Nanobody variants against an ABC transporter ATP-binding protein

The surface that this nanobody covers is a patch of β-strands and the loops beside them, with aromatic and other nonpolar side chains at its centre and acidic residues around them. It belongs to an ABC transporter ATP-binding protein from Gammaproteobacteria. The structures and the binding outcomes described here are all computed; none is measured.

Target sequence: MRFLISPFVGAGKIKFGMTPDQVRLLLGEVFDSFKRTEEYVFPCDYFENLGVFAYYNASGVLEAIEFTEPAVPEFEEMDLLKIHFKDLITYLSDKDKDLEVESDSLTSHVLGIGAYAPDADDNTSLPAESIIVFENGYYD

Starting nanobody sequence: EVQLVESGGGLVQAGESLRLSCAASGSTRSFNFLGWYRQPPGKQREGVAAILPSPSGLYAESVKGRFAISKANAKNTVYLQMNSLRPEDTAVYYCKVRLRSVVYWGQGTQVTVSS

A model of the two together, with the target as the first chain:
């Protein structure tokens, strides 16, 4: 499923601020529900067949979306899970001069986009394993 | 080939603890999901806990505060510490990993909690 990223708004039909029921209506009824251990009021829905994690805040509304295969998170017509992690760094660095790059991840607070690449220490020619899009203040 | 070896199941009384372990091998790439599911008698398999992609842990509401998922160094062994066990925790427990879009399941280990 394609998810066109709109920074700080959402991806595809999924918008930050939606309730779990609203997201489930759009993504389907096949999901696993979890709680994040910190503050245990932070729900999470896992849509495994889509490759999507929906993260809800303490108020019960969507604050972040994480994509893995087979999800297609697109930004400016670029599939962010398809390109090599080194190319993703270059691509996002051109758009965010303050891009935070670590050995296994990157985070753009300007774009509300992050990526996780746990194998990048060994091979930056591999794609990221996940892309996260998040609302303003998610990492505050 | 991804291989999963589960252990730690058994019969215990309500209020006691068990620790499950799952050793995953056979992949040079990192998993994008690593966790535990369970199948209670006569019910569908349900999620219990996951440590990937969330290192601080994801938990089903029914086990939150009682179960703790952790990962040994080297990312190849995951543990499920199950405290304050209840009869409703009786199930076959399965280790689950996801490598890219492919899901792998362990063979399952029986946990039985008697009242």
């Amino acid at each position: 499923m394609r998810f066109l990223i709109s920074p700080f708004v959402g991806a595809g039909k999924i918008k930050f601020g939606m309730t779990p029921d609203q997201v489930r209506l759009l993504l389907g009824e096949v999901f696993d529900s979890f709680k994040r251990t910190e503050e245990y009021v932070f729900p999470c829905d896992y849509f495994e067949n889509l490759g999507v994690f929906a993260y809800y805040n303490a108020s019960g509304v969507l604050e972040a979306i994480e994509f893995t295969e087979p999800a297609v998170p697109e930004f400016e017509e670029m599939d962010l899970l398809k390109i090599h992690f080194k190319d993703l760094i270059t691509y996002l660095s051109d758009k965010d001069k303050d891009l935070e790059v670590e050995s296994d991840s990157l985070t753009s607070h300007v774009l509300g986009i992050g990526a996780y690449a746990p194998d990048a220490d060994d091979n930056t020619s591999l794609p990221a394993e996940s892309i996260i899009v998040f609302e303003n203040g998610y990492y505050d | 080939e991804v291989q999963l070896v589960e252990s730690g199941g058994g019969l215990v009384q309500a209020g006691e603890s068990l620790r499950l372990s799952c050793a995953a091998s056979g992949s040079t790439r990192s998993f994008n999901f690593l966790g535990w599911y369970r199948q209670p008698p006569g019910k569908q398999r349900e999620g219990v806990a996951a440590i990937l992609p969330s290192p601080s842990g994801l938990y089903a509401e029914s086990v939150k505060g009682r179960f703790a998922i952790s990962k040994a160094n080297a990312k190849n062994t995951v543990y499920l510490q199950m405290n304050s066990l209840r009869p409703e925790d009786t199930a076959v427990y399965y280790c689950k990993v996801r490598l890219r879009s492919v899901v792998y399941w362990g063979q399952g280990t029986q946990v039985t909690v008697s009242s």

Residues are numbered sequentially along each chain, so nanobody positions may differ from standard antibody schemes. In the starting design, CDR2 residue Leu58 sits among target residues Phe34, Arg36, Cys44 and Phe53, and CDR1 residue Phe33 lies against Tyr46 and Phe53. The backbones of Gly57 and Tyr59 pair with those of target Thr37 and Lys35. In CDR3, Lys96 and Arg100 form salt bridges with target Glu48 and Glu69.

1. The first variant combines S56R in CDR2 with R100F and V103I in CDR3. Ser56 makes slight contact with target Thr37, Arg100 forms a salt bridge with Glu69, and Val103 grazes Glu48. Under this variant, interaction with the target is predicted to be strongly disfavoured, so the starting design stays the best so far. The model gives no reliable placement for the new side chains. Losing the charge pairing of Arg100 is one plausible cause, but the three substitutions cannot be separated.

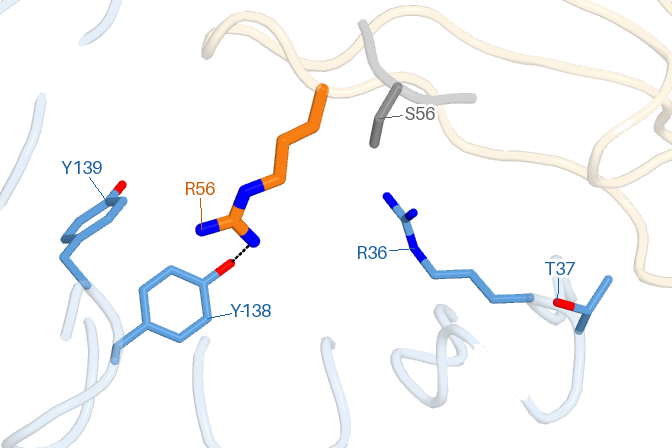
Close-up of S56R with target residues Arg36, Thr37, Tyr138 and Tyr139; the old side chain is gray, the new one orange and the target blue. These views use one predicted model apiece and draw its polar contacts as dashes; the description keeps to bonds found in a majority of the models.

2. The next variant is a single CDR2 substitution, L52P. Leu52 has no steady contact with the target. Evaluated alone, L52P is predicted to bind more strongly than the best design so far, and it is carried forward. Pro52 now rests against target Phe53. Nearby, Ala50 meets Phe34, Pro53 reaches Ser130, and the backbone of Ser54 hydrogen-bonds to Glu66. A compact nonpolar residue probably suits the aromatic Phe53.

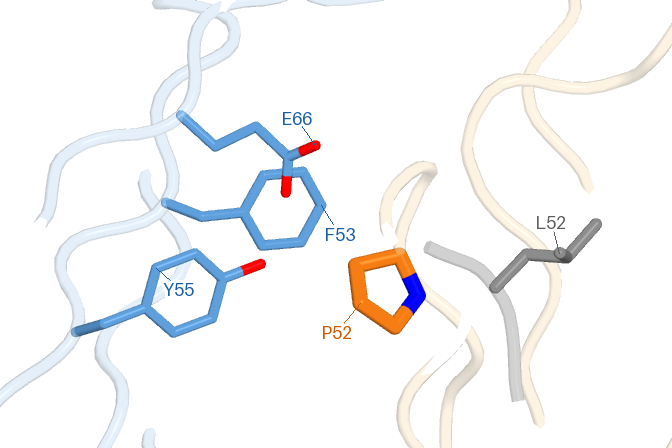
Close-up of L52P with target residues Phe53, Tyr55 and Glu66.

3. R98V changes CDR3. Arg98 hydrogen-bonds to target Thr68 and to the backbones of Glu48 and Glu69. The predicted binding call for R98V is a large loss, and Arg98 is kept. Val98 makes only slight contact with Tyr46 and Glu48, while Arg29 gains a salt bridge with Asp119 and a contact with Leu126. The likely reason is that valine's side chain cannot form the hydrogen bonds that arginine made here.

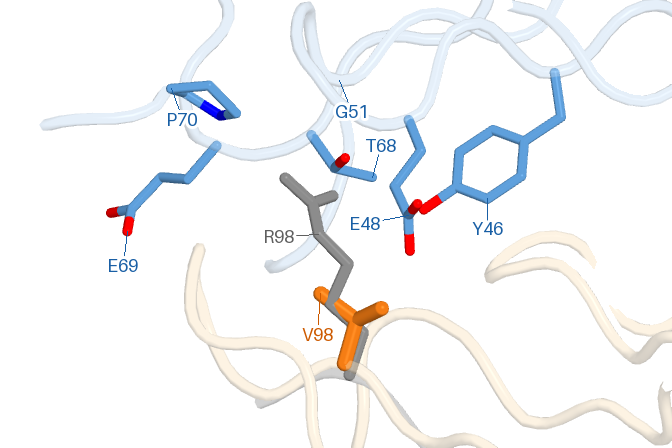
Close-up of R98V with target residues Tyr46, Glu48, Gly51, Thr68, Glu69 and Pro70.

4. This variant joins F33M in CDR1, G57L in CDR2 and V103S in CDR3. Phe33 lies against target Tyr46 and Phe53, Gly57 holds Thr37 through backbone hydrogen bonds, and Val103 sits against Glu48. Predicted binding goes up, and all three substitutions are carried forward. Met33 keeps both aromatic contacts, Leu57 keeps its backbone pairing, and Ser103 hydrogen-bonds to Glu48. Ser54 and Pro55 now touch Tyr116, although Arg98 gives up its hydrogen bonds to Thr68 and the Glu69 backbone. A small polar residue may suit acidic Glu48 better than valine does, but the gain belongs to the trio.

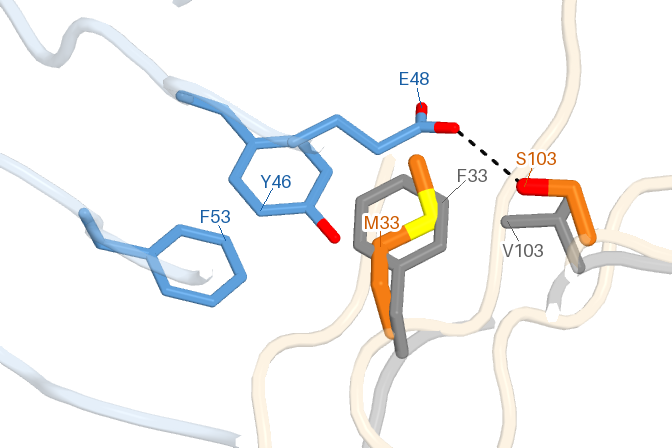
Close-up of F33M and V103S with target residues Tyr46, Glu48 and Phe53.

5. F31K in CDR1 is combined with R100T and S103D in CDR3. Phe31 and Arg100 make only slight contact with target Glu129 and Glu69, while Ser103 hydrogen-bonds to Glu48. Grafting these three onto the best design so far is predicted to loosen its grip severely, and none is kept. The backbone of Lys31 hydrogen-bonds to Glu129, and Thr100 still only grazes Glu69. Asp103 places a negative charge near that of Glu48, so repulsion is a likely contributor.

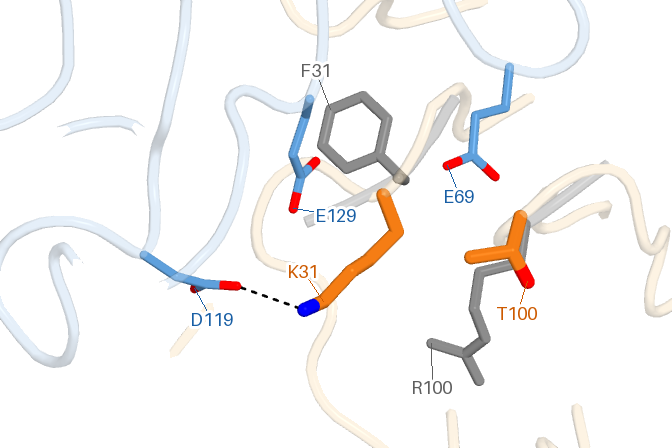
Close-up of F31K and R100T with target residues Glu69, Asp119 and Glu129.

6. F31Y, L58I and S101V come together. Phe31 grazes target Glu129, Leu58 fills the space among Phe34, Arg36, Cys44 and Phe53, and Ser101 sits against Pro70. The predicted outcome is a plain loss of binding, and the best design so far is unchanged. Tyr31 has no steady contact, while Val101 touches both Glu69 and Pro70. Ile58 gains Lys35 but loses Phe53, and that lost nonpolar contact may matter, though the variant does not isolate it.

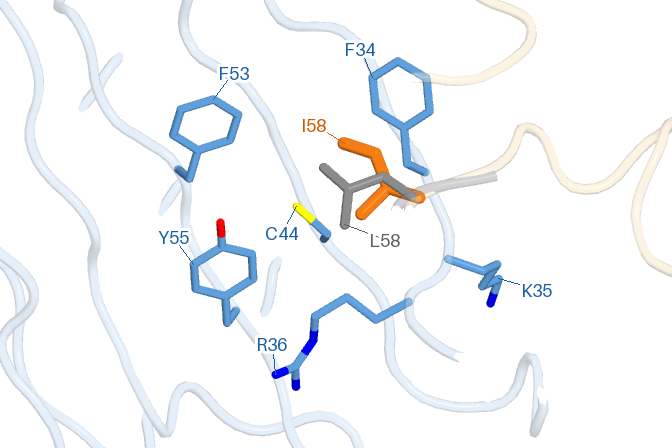
Close-up of L58I with target residues Phe34, Lys35, Arg36, Cys44, Phe53 and Tyr55.

7. P53V in CDR2 is paired with S103K in CDR3. Pro53 touches target Phe53, Thr68, Glu129 and Ser130, and Ser103 hydrogen-bonds to Glu48. Under the P53V and S103K variant, interaction with the target is predicted to be disfavoured, and neither substitution is kept. Val53 trades Phe53 and Thr68 for Tyr116 and Pro118. Lys103 lies against Glu48 and hydrogen-bonds to Asn49, and Arg98 gains hydrogen bonds to Tyr46 and Thr68. Met33 also leaves Phe53, so weaker nonpolar cover of that ring may outweigh the new polar contacts.

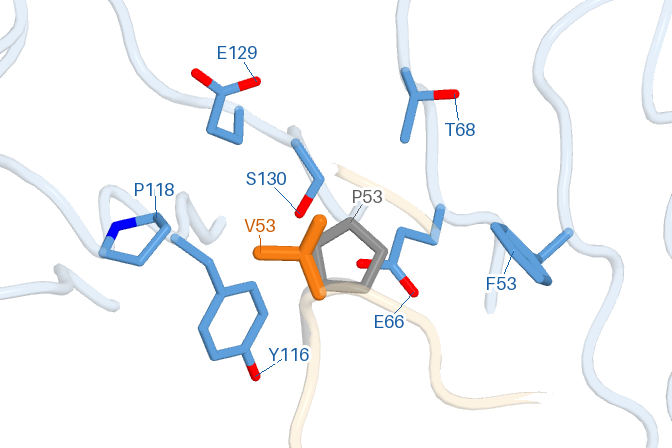
Close-up of P53V with target residues Phe53, Glu66, Thr68, Tyr116, Pro118, Glu129 and Ser130.

8. P52Y and P53S replace neighbouring prolines in CDR2. Pro52 rests on target Phe53, and Pro53 touches Phe53, Thr68, Glu129 and Ser130. Evaluated together, they are predicted to bind far more weakly than the best design so far, which stands. Tyr52 reaches Phe53, Glu66 and Thr68, Ser53 hydrogen-bonds to Glu66, and Arg100 forms a salt bridge with Glu129. Yet Met33 loses Phe53, Ala50 loses Phe34 and Asn32 loses Thr68. The added polar links probably do not repay those losses.

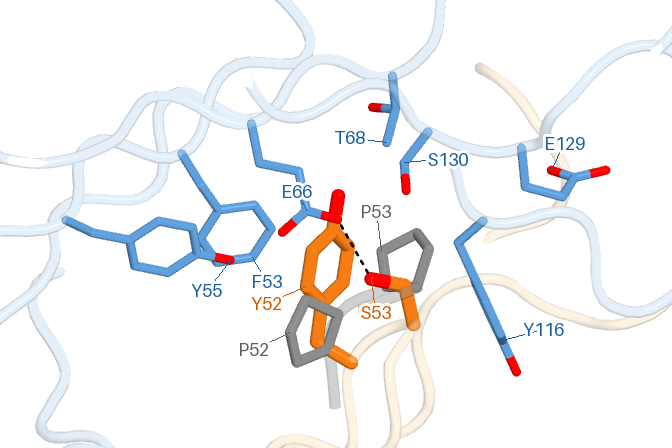
Close-up of P53S and P52Y with target residues Phe53, Tyr55, Glu66, Thr68, Tyr116, Glu129 and Ser130.

9. N32S in CDR1 is tried with S101G in CDR3. Asn32 sits against target Thr68 and hydrogen-bonds to Glu129 through both its side chain and its backbone; Ser101 sits against Pro70. The predicted binding call is no real change, and the pair is not carried forward. Ser32 keeps Thr68 but loses both hydrogen bonds, and Gly101 only grazes Glu69. Arg98 gains a hydrogen bond to Tyr46, which may offset part of the loss.

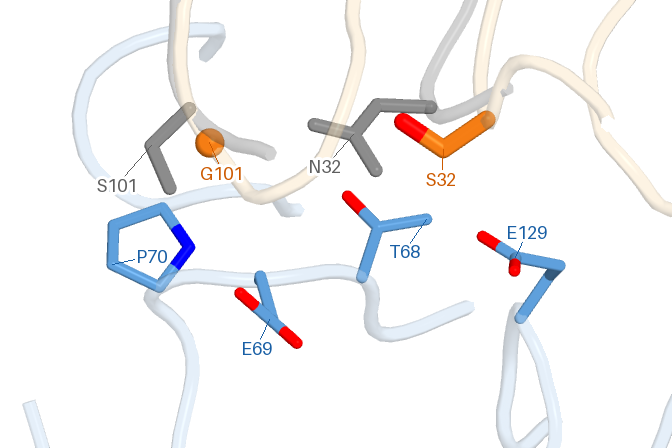
Close-up of N32S and S101G with target residues Thr68, Glu69, Pro70 and Glu129.

10. R29F in CDR1 accompanies P52R in CDR2. Arg29 lies against target Pro118 and forms a salt bridge with Asp122, while Pro52 rests on Phe53. Predicted binding goes down sharply, and both original residues stay. Phe29 finds no steady contact. Arg52 keeps Phe53 and adds a salt bridge with Glu66, but Ala50 loses Phe34 and Pro53 loses Thr68 and Ser130. Phenylalanine cannot replace the charge pairing of Arg29, which may be part of the cause.

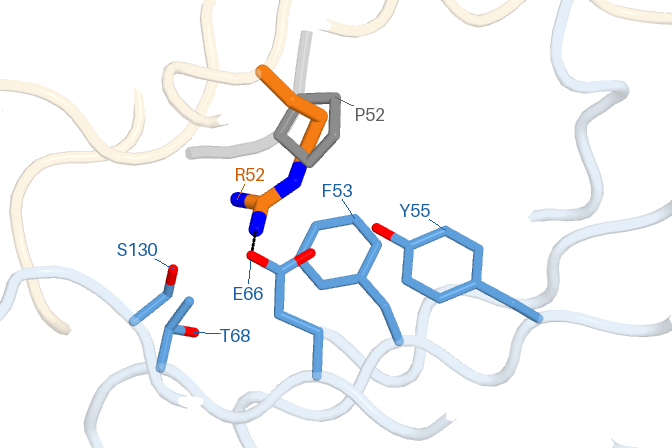
Close-up of P52R with target residues Phe53, Tyr55, Glu66, Thr68 and Ser130.

11. R98V returns, now with S101G beside it in CDR3. Arg98 pairs with target Glu48 through a salt bridge and a hydrogen bond to its backbone, and Ser101 sits against Pro70. Grafting both onto the best design so far is predicted to improve its grip on the target, and both are carried forward. Val98 rests against Glu48, and Gly101 grazes Glu69 and Pro70. The contacts do not explain a gain, since polar links are lost. R98V alone was a large predicted loss in an earlier background, so its effect appears to depend on its surroundings.

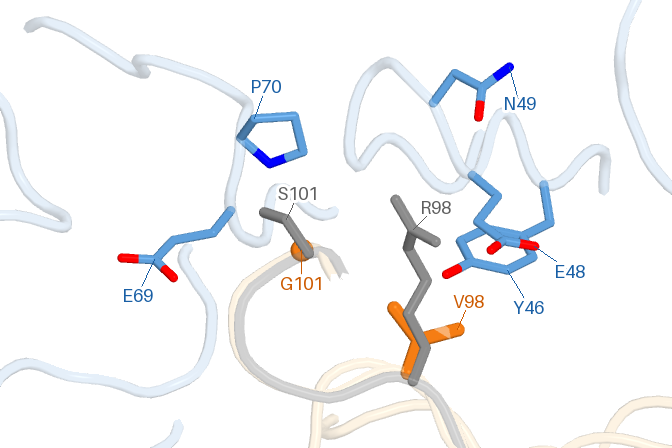
Close-up of R98V and S101G with target residues Tyr46, Glu48, Asn49, Glu69 and Pro70.

12. N32T is a single CDR1 substitution. Asn32 again touches target Thr68 and hydrogen-bonds to Glu129 through side chain and backbone. The predicted outcome is a large loss of binding, so Asn32 stays. Thr32 still touches Thr68 and Glu129 but makes neither hydrogen bond. That alone may not be the whole reason, because Ser32 lost them too without a clear penalty, in company with S101G. Here Pro53 also leaves Thr68 and Glu129 for Glu66, and Ser54 leaves Tyr116.

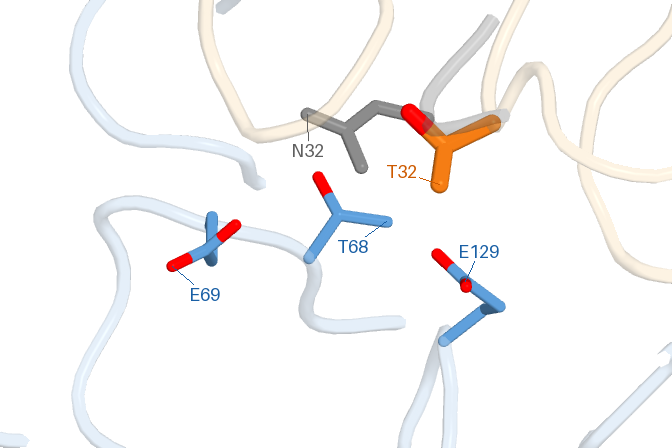
Close-up of N32T with target residues Thr68, Glu69 and Glu129.

13. M33K in CDR1 is joined by Y59E in CDR2. Met33 lies against target Tyr46 and Phe53, and the backbone of Tyr59 pairs with that of Lys35. Under this variant, interaction with the target is predicted to be strongly disfavoured, and neither substitution is kept. The whole nanobody shifts. Lys33 touches Phe34, Tyr46 and Phe53, while Glu59 loses the backbone pairing and only grazes Tyr138 and Tyr139. A charged lysine is probably a poor match for those aromatic rings, though Y59E may contribute as much.

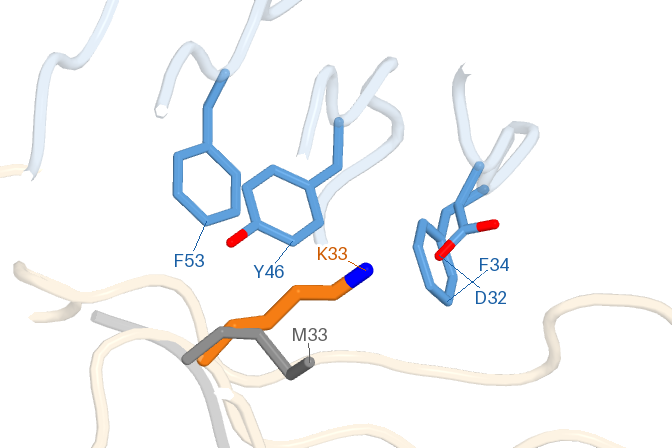
Close-up of M33K with target residues Asp32, Phe34, Tyr46 and Phe53.

14. P52S and Y59V in CDR2 are combined with G101D in CDR3. Pro52 rests on target Phe53, Tyr59 pairs with Lys35 through the backbone, and Gly101 grazes Glu69 and Pro70. Evaluated together, they are predicted to bind about as strongly as the best design so far, which is retained. Ser52 keeps Phe53 and hydrogen-bonds to Tyr55 and Glu66. Val59 keeps the backbone pairing and touches Thr37 and Tyr40. Asp101 lies against Glu69, where like charges may cancel some of the benefit.

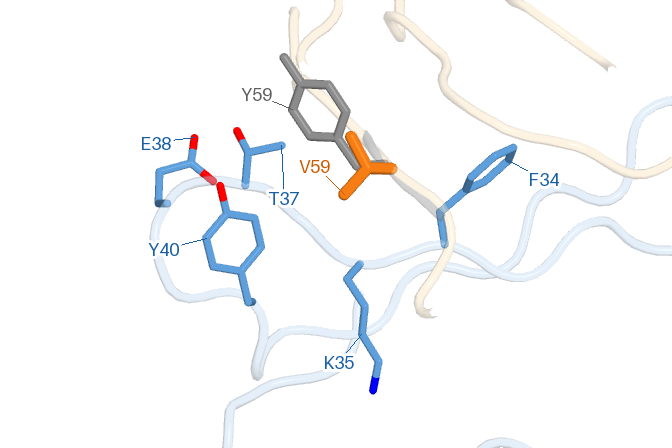
Close-up of Y59V with target residues Phe34, Lys35, Thr37, Glu38 and Tyr40.

15. F31A and M33K in CDR1 are combined with P53A in CDR2. Phe31 grazes target Glu129, Met33 covers Tyr46 and Phe53, and Pro53 touches Phe53, Thr68, Glu129 and Ser130. The predicted binding call is a large loss, and nothing is carried forward. The model offers no trustworthy position for the new side chains, so contacts cannot explain the result. Placing a charge at position 33 and trimming position 53 could both weaken the nonpolar cover.

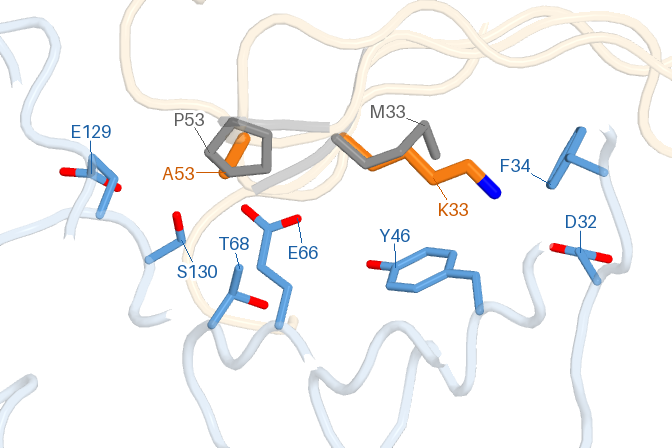
Close-up of P53A and M33K with target residues Asp32, Phe34, Tyr46, Glu66, Thr68, Glu129 and Ser130.

16. P52Y, S54Y and L58Q all fall in CDR2. Pro52 rests on target Phe53, Ser54 hydrogen-bonds to Glu66 and touches Tyr116, and Leu58 sits among Phe34, Arg36, Cys44 and Phe53. Predicted binding goes down sharply, and the best design so far stands. Again the new side chains have no dependable placement. Two bulky tyrosines and a polar glutamine probably suit this closely covered, largely nonpolar area poorly, but their shares remain unknown.

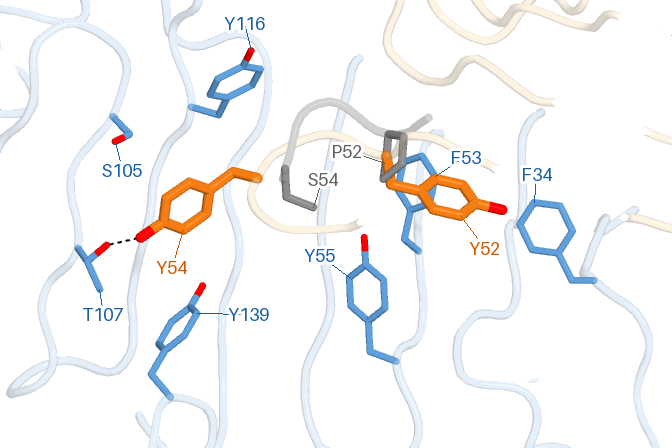
Close-up of S54Y and P52Y with target residues Phe34, Phe53, Tyr55, Ser105, Thr107, Tyr116 and Tyr139.

The overall best design is therefore the variant that added R98V and S101G. Relative to the start it carries F33M, L52P, G57L, R98V, S101G and V103S, and its predicted binding is far stronger.

Final nanobody sequence: EVQLVESGGGLVQAGESLRLSCAASGSTRSFNMLGWYRQPPGKQREGVAAIPPSPSLLYAESVKGRFAISKANAKNTVYLQMNSLRPEDTAVYYCKVVLRGVSYWGQGTQVTVSS

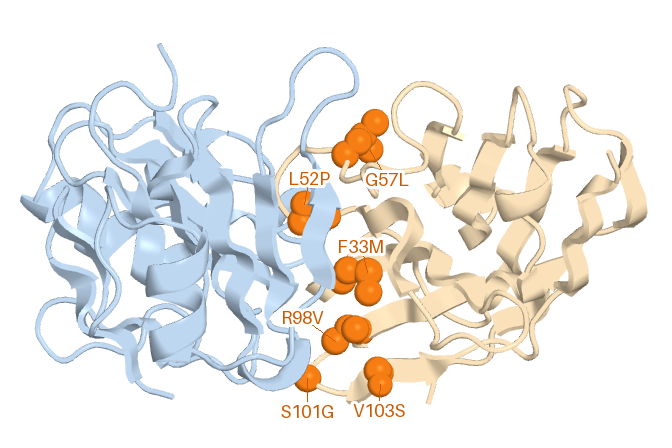
The whole final complex, with the target in pale blue, the nanobody in pale orange and the side chains that differ from the start as orange spheres.

What this target wants, as far as the predictions go, is a nonpolar centre with selective polar contacts around it. They favor Leu58 among Phe34, Arg36, Cys44 and Phe53, Met33 against Tyr46 and Phe53, and proline at 52 and 53. Isoleucine or glutamine at 58, lysine at 33, and valine, serine or alanine at 53 appear only in losing combinations. At 52, proline gives a gain by itself and serine is tolerated in one combination, whereas tyrosine and arginine accompany large losses.

Around that centre, the predictions favor Asn32 near Thr68 and Glu129; threonine there is costly alone, while serine is tolerated in one pair. Position 59 should keep its backbone pairing with Lys35, which valine preserves and glutamate does not. Near Glu48, Lys96 supplies a salt bridge in the final design and was never varied. Ser103 adds a small polar neighbour, and aspartate there is best avoided because of its like charge. Valine at 98 is favored only in the later background, paired with Gly101, so it should not be treated as a general rule.